Nanobody design against a CAP-Gly domain

The target is a CAP-Gly domain-containing protein from Protostomia: MSGQGSKAGTLKYRGTTEFAPGDWCGVELDEPVGKNDGSVEGVRYFKCEPKFGLFAPAHKLSKSPSSRRPSTMSDPPAAWICP

The starting nanobody, numbered sequentially along its chain, is: QVQLVESGGGLVQAGGSLRLACIASGRDLSTNPMAWFRQAPGKEREFVAAITGFSGRLYYGESVKGRFTISRDNAKNTVYLQMNRLKPEDTAVYFCAAALYPISNSFEPSDYDFWGQGTQVTVSS

All the structures and outcomes here are computer predictions, and none has been checked by experiment.

1. We begin with four swaps in the nanobody: F to L at position 54 and S to N at position 55 in CDR2, plus D to T at position 111 and D to G at position 113 in CDR3. The starting design, our baseline, has no reliable placement on the target, so the old residues have no known partners. The mutant is inferior by the score. It has no reliable placement either.

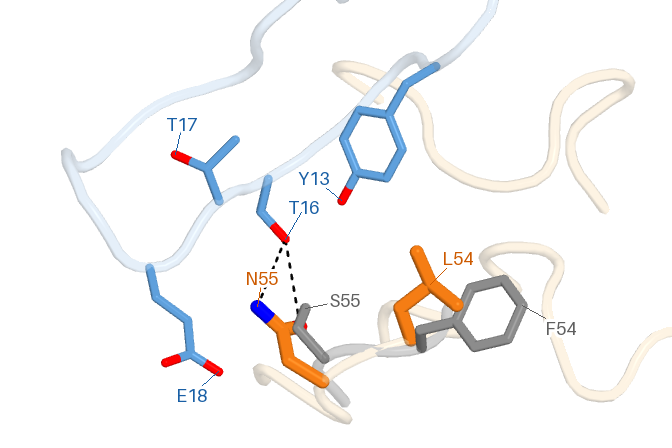
F to L at position 54 and S to N at position 55 near target Y13, T16, T17 and E18, with the old binder superposed on the new pose, old side chains gray, new ones orange and target residues blue. The close-ups each come from a single predicted structure, whose polar contacts are dashed; the text follows the consensus of the predictions, so the two can differ.

2. Next we try F to I at position 54 alone, trading an aromatic ring with no assigned contacts for a smaller, branched side chain. This is expected to hurt. The pose remains uncertain, so we have no structural explanation.

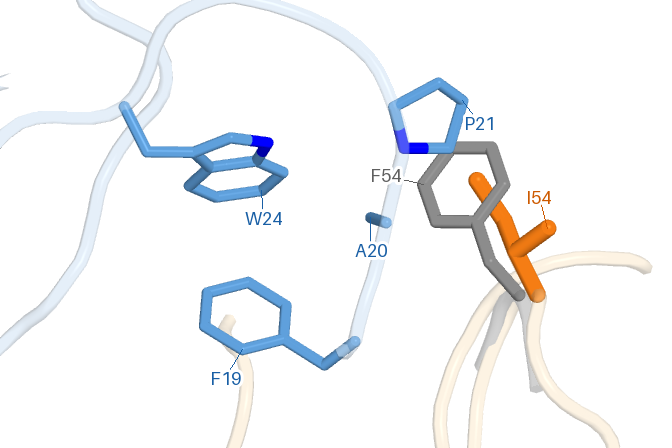
F to I at position 54, with target F19, A20, P21 and W24.

3. This mutant combines S to P at position 55 with two CDR3 swaps, Y to V at position 101 and S to G at position 110. Again, the old contacts are unknown. By the score it is inferior. No clear pose emerges, and we cannot single out a swap.

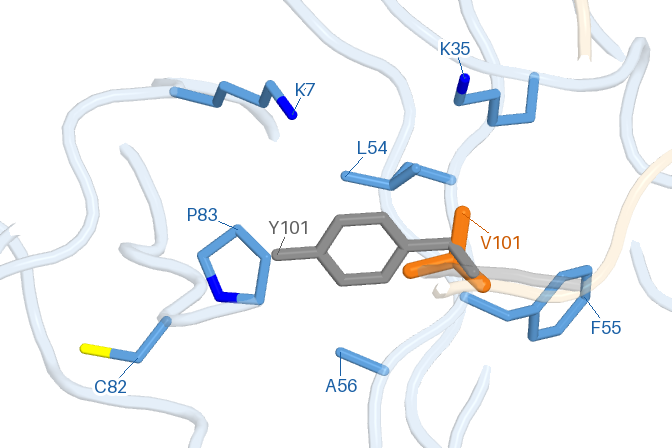
Y to V at position 101, with target K7, K35, L54, F55, A56 and P83.

4. Now N to F at position 105 puts a hydrophobic ring in place of a CDR3 amide whose partners are undefined. We expect reduced affinity. The model still cannot settle where the nanobody sits.

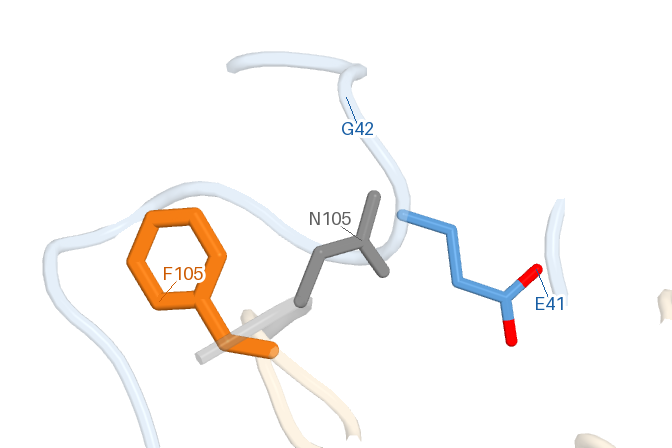
N to F at position 105, with target E41 and G42.

5. With D to Y at position 113, an acid with no established partner becomes a neutral aromatic. The swap is expected to hurt. The charge may matter, but without a dependable pose that is a guess.

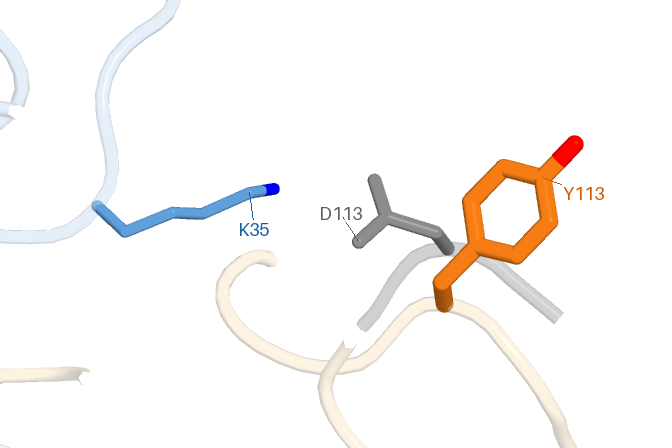
D to Y at position 113, with target K35.

6. We take the same aspartate and shrink it, D to A at position 113. This mutant is also inferior by the score, and its placement is unresolved. Since large and small replacements both lose, the missing carboxylate is a likelier cause than size.

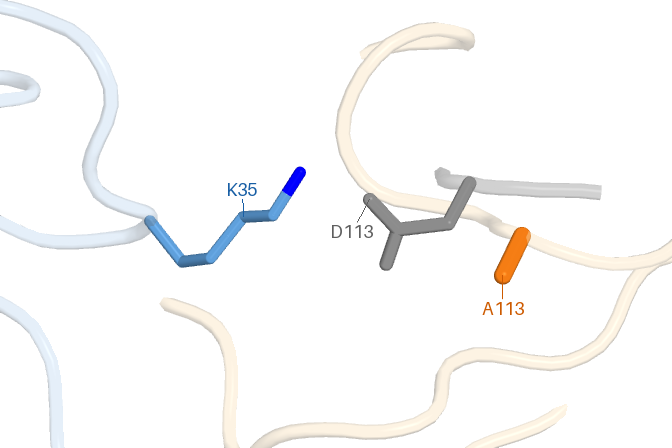
D to A at position 113, with target K35.

7. Here we combine F to W at position 54, S to D at position 104 and N to L at position 105, all at sites without defined contacts. The mutant is superior by the score and becomes the baseline, with all three swaps kept.

We now have a credible pose. The nanobody's W54 lies against target A20 and P21, and its L105 against target E41. Its D104 touches target S39 and V40 and hydrogen-bonds to S39 and the backbone of E41 and G42. A carboxylate is a good acceptor for backbone NH groups, which may offset the nearby negative charge of target D37. The three swaps share the credit.

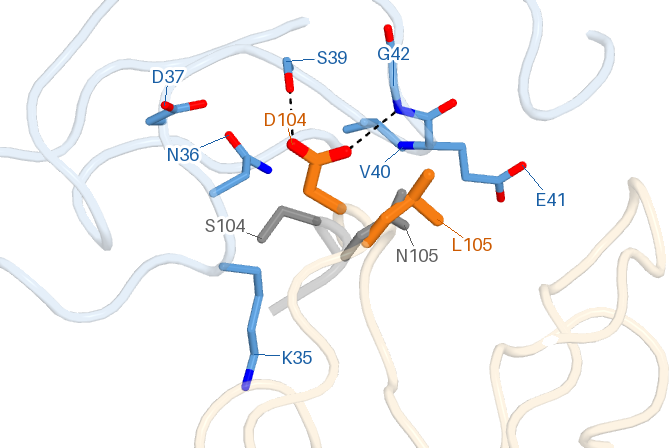
S to D at position 104 and N to L at position 105, with target K35, D37, S39, V40, E41 and G42.

8. On this baseline we revisit D to Y at position 113, where the aspartate forms a salt bridge with target K35. The swap is expected to reduce affinity sharply. The pose becomes unreliable, plausibly because tyrosine cannot pair charges with the lysine. That reading also fits the earlier losses here.

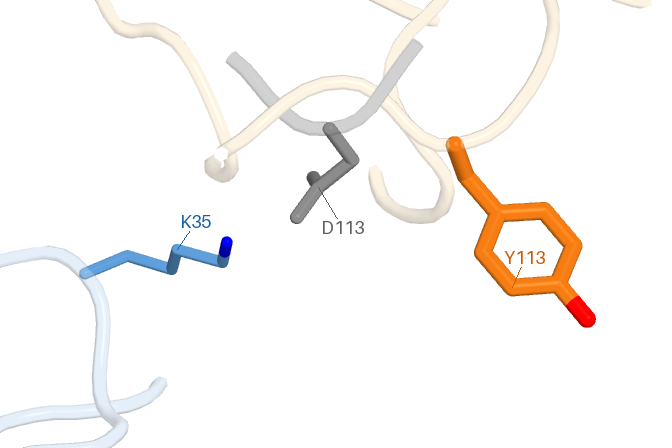
D to Y at position 113, with target K35.

9. Our next swaps are T to R at position 52 in CDR2, I to F at position 103 and L to D at position 105. Nanobody T52 and L105 both rest on target E41, while I103 makes a backbone-to-backbone hydrogen bond with it and touches target K35. The mutant is far inferior by the score, and loses its defined pose. Larger side chains could crowd E41, and the new acid could repel it, but we cannot separate these effects.

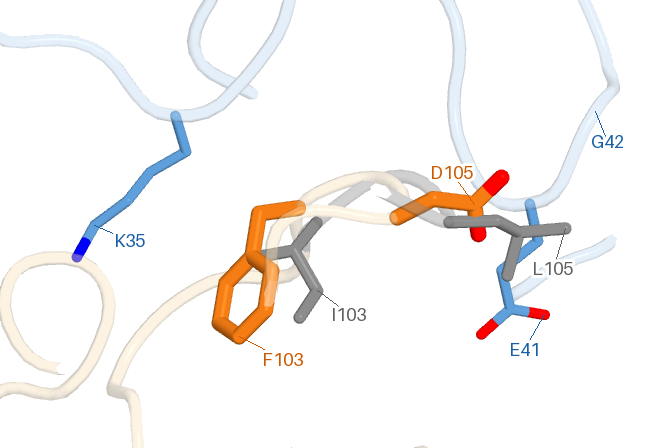
I to F at position 103 and L to D at position 105, with target K35, E41 and G42.

10. Consider S to T at position 55, where the serine hydrogen-bonds to target E41. This is expected to enhance affinity, and T55 joins the baseline. The hydrogen bond survives, and both T55 and the neighboring W54 now touch target F19. Threonine's extra methyl probably supplies nonpolar contact while its hydroxyl does the serine's job.

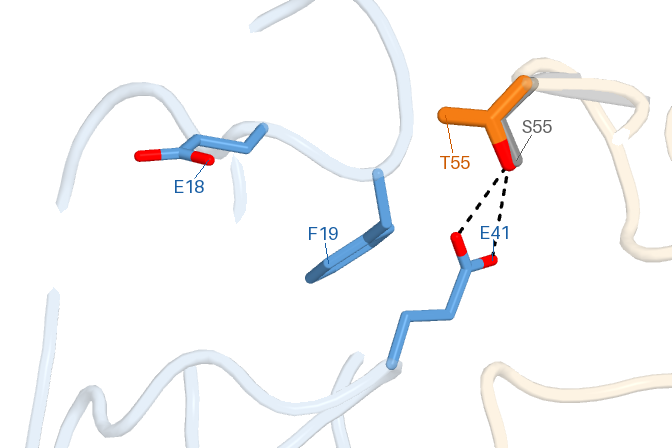
S to T at position 55, with target E18, F19 and E41.

11. In CDR3 we make L to Y at position 100, D to P at position 104 and D to S at position 113. L100 has no persistent contact, D104 holds the target's S39 to G42 loop, and D113 pairs with target K35. Together the swaps are expected to hurt badly. No trustworthy pose remains. Losing both carboxylates is a likely cause, and proline may also distort CDR3.

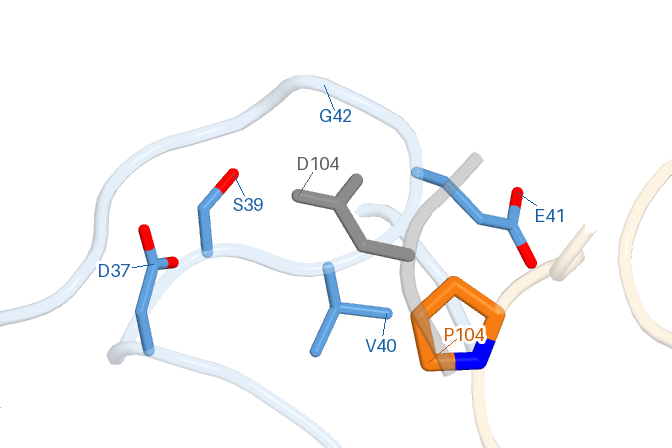
D to P at position 104, with the mutant superposed on the earlier pose beside target D37, S39, V40, E41 and G42.

12. F to Y at position 107 adds a hydroxyl to a CDR3 ring that makes no lasting contact with the target. The score puts this mutant below the baseline. Tyrosine makes no lasting contact either, so the interface does not explain the loss.

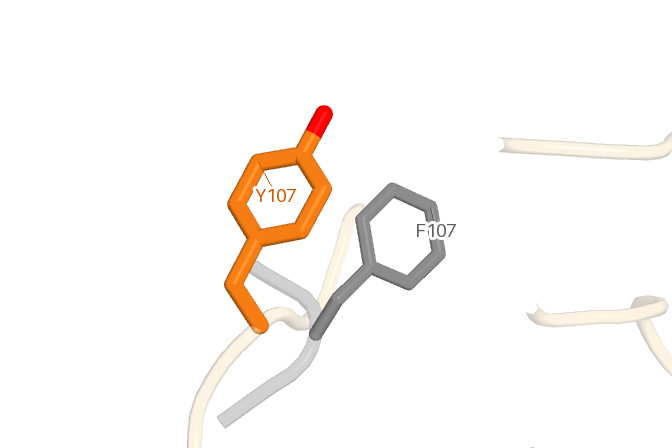
F to Y at position 107, with no target residue close enough to draw.

13. We turn to Y to H at position 101, D to L at position 104 and D to P at position 113. The tyrosine lies against target K35 and L54, and the aspartates hold the S39 to G42 loop and K35, respectively. Affinity is expected to fall steeply. The model can no longer place the nanobody with confidence. Both acids are gone again, which may be why, though the smaller ring at 101 could contribute.

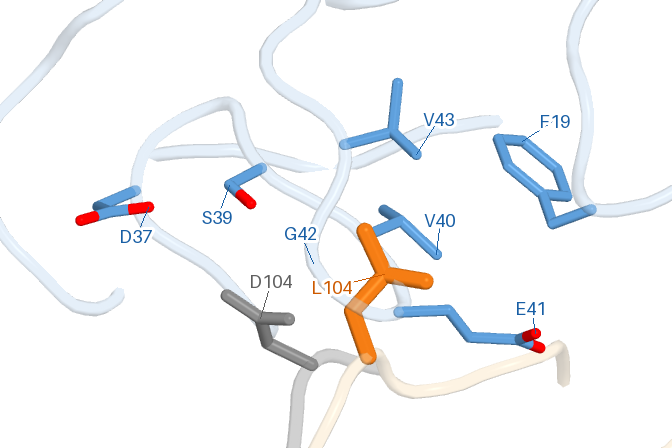
D to L at position 104, with the mutant superposed on the earlier pose beside target F19, D37 and S39 through V43.

14. This mutant has W to G at position 54, D to S at position 104 and L to G at position 105. The old side chains touch target F19, A20 and P21, the S39 to G42 loop, and E41, respectively. By the score it is far inferior. The pose is again uncertain, probably because we remove much of the packing surface along with a hydrogen-bonding carboxylate.

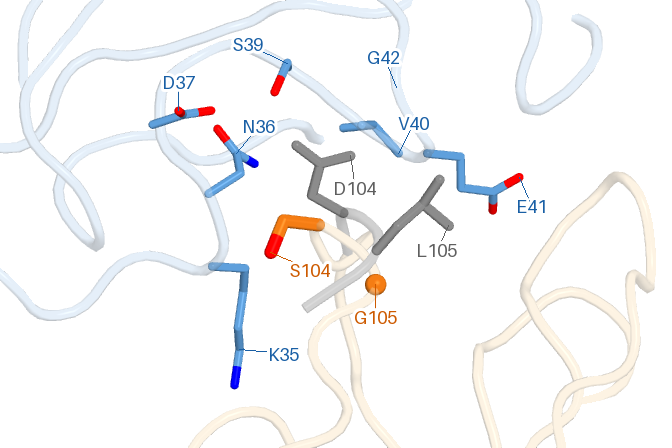
D to S at position 104 and L to G at position 105, with target K35, N36, D37 and S39 through G42.

15. Now we make four CDR3 swaps: F to Y at position 107, S to W at position 110, D to T at position 111 and F to L at position 114. S110 hydrogen-bonds to target K51 and D111 forms a salt bridge with it, while neither phenylalanine has a regular target partner. The combination is expected to help, and all four enter the baseline.

W110 packs against target K35 and K51, and its backbone hydrogen-bonds to K35. T111 only grazes K35, and Y107 and L114 still make no sustained contact. Nanobody I103 loses its contact with K35, and L105 its contact with E41. Tryptophan lying along the lysines' hydrocarbon stems may outweigh the lost interactions, but no mutant isolates it. Y107, remember, is unfavorable alone.

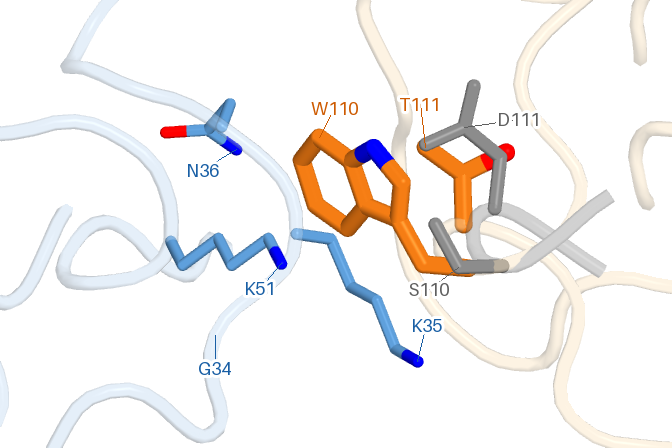
S to W at position 110 and D to T at position 111, with target G34, K35, N36 and K51.

16. We test D to L at position 104 by itself. In this baseline the aspartate, still near target D37, touches S39 and V40 and hydrogen-bonds to the backbone of E41 and G42. The swap is expected to reduce affinity greatly. L104 touches target N36, D37 and S39 and makes backbone-to-backbone hydrogen bonds with K35 and E41, but the G42 bond is gone, as is the bond from nanobody T55 to E41. Apparently the carboxylate's grip is worth more than relief from D37's charge, consistent with every mutant that removes D104.

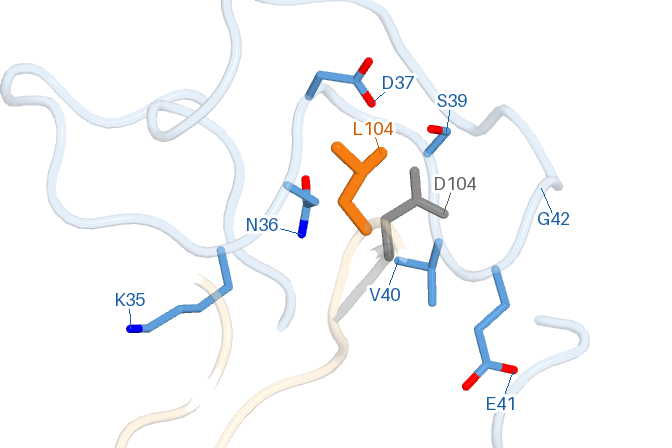
D to L at position 104, with target K35, N36, D37 and S39 through G42.

The best design overall is mutant 15, which carries W54, T55, D104, L105, Y107, W110, T111 and L114. It is far superior to the start by the score, although confidence in its predicted interface is only moderate.

Its sequence is: QVQLVESGGGLVQAGGSLRLACIASGRDLSTNPMAWFRQAPGKEREFVAAITGWTGRLYYGESVKGRFTISRDNAKNTVYLQMNRLKPEDTAVYFCAAALYPIDLSYEPWTYDLWGQGTQVTVSS

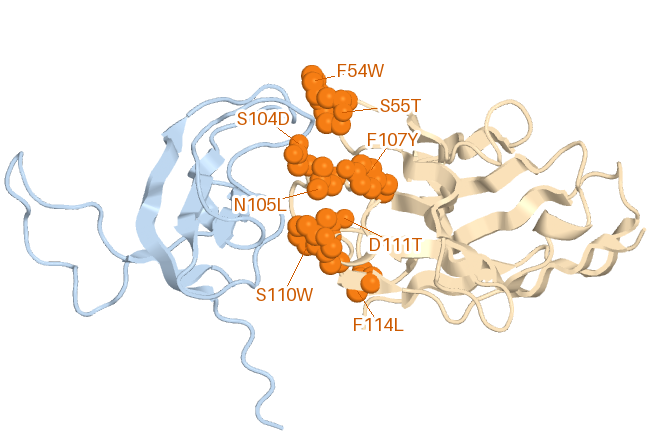
The final complex, with the target pale blue, the binder pale orange and side chains that differ from the start shown as orange spheres.

So what does this target want? The predictions favor two aspartates in the binder's CDR3: D104 for the backbone of target E41 and G42, and D113 for target K35. In CDR2 they favor threonine at 55, which both bonds to target E41 and touches F19. Tryptophans at binder 54, over target A20 and P21, and at 110, against the two lysines, also appear suitable, though each arrives with other swaps.

The remaining contacts come from original residues never changed alone. Binder P102 sits against hydrophobic target F19, W24, V40 and F55. Binder Y101 touches target L54 and bonds to the backbone of P83, while T52 and the backbone of I103 engage target E41. The predictions argue most clearly against replacing either key aspartate with a neutral residue and, more tentatively, against crowding E41 or stripping the packing side chains down to glycine.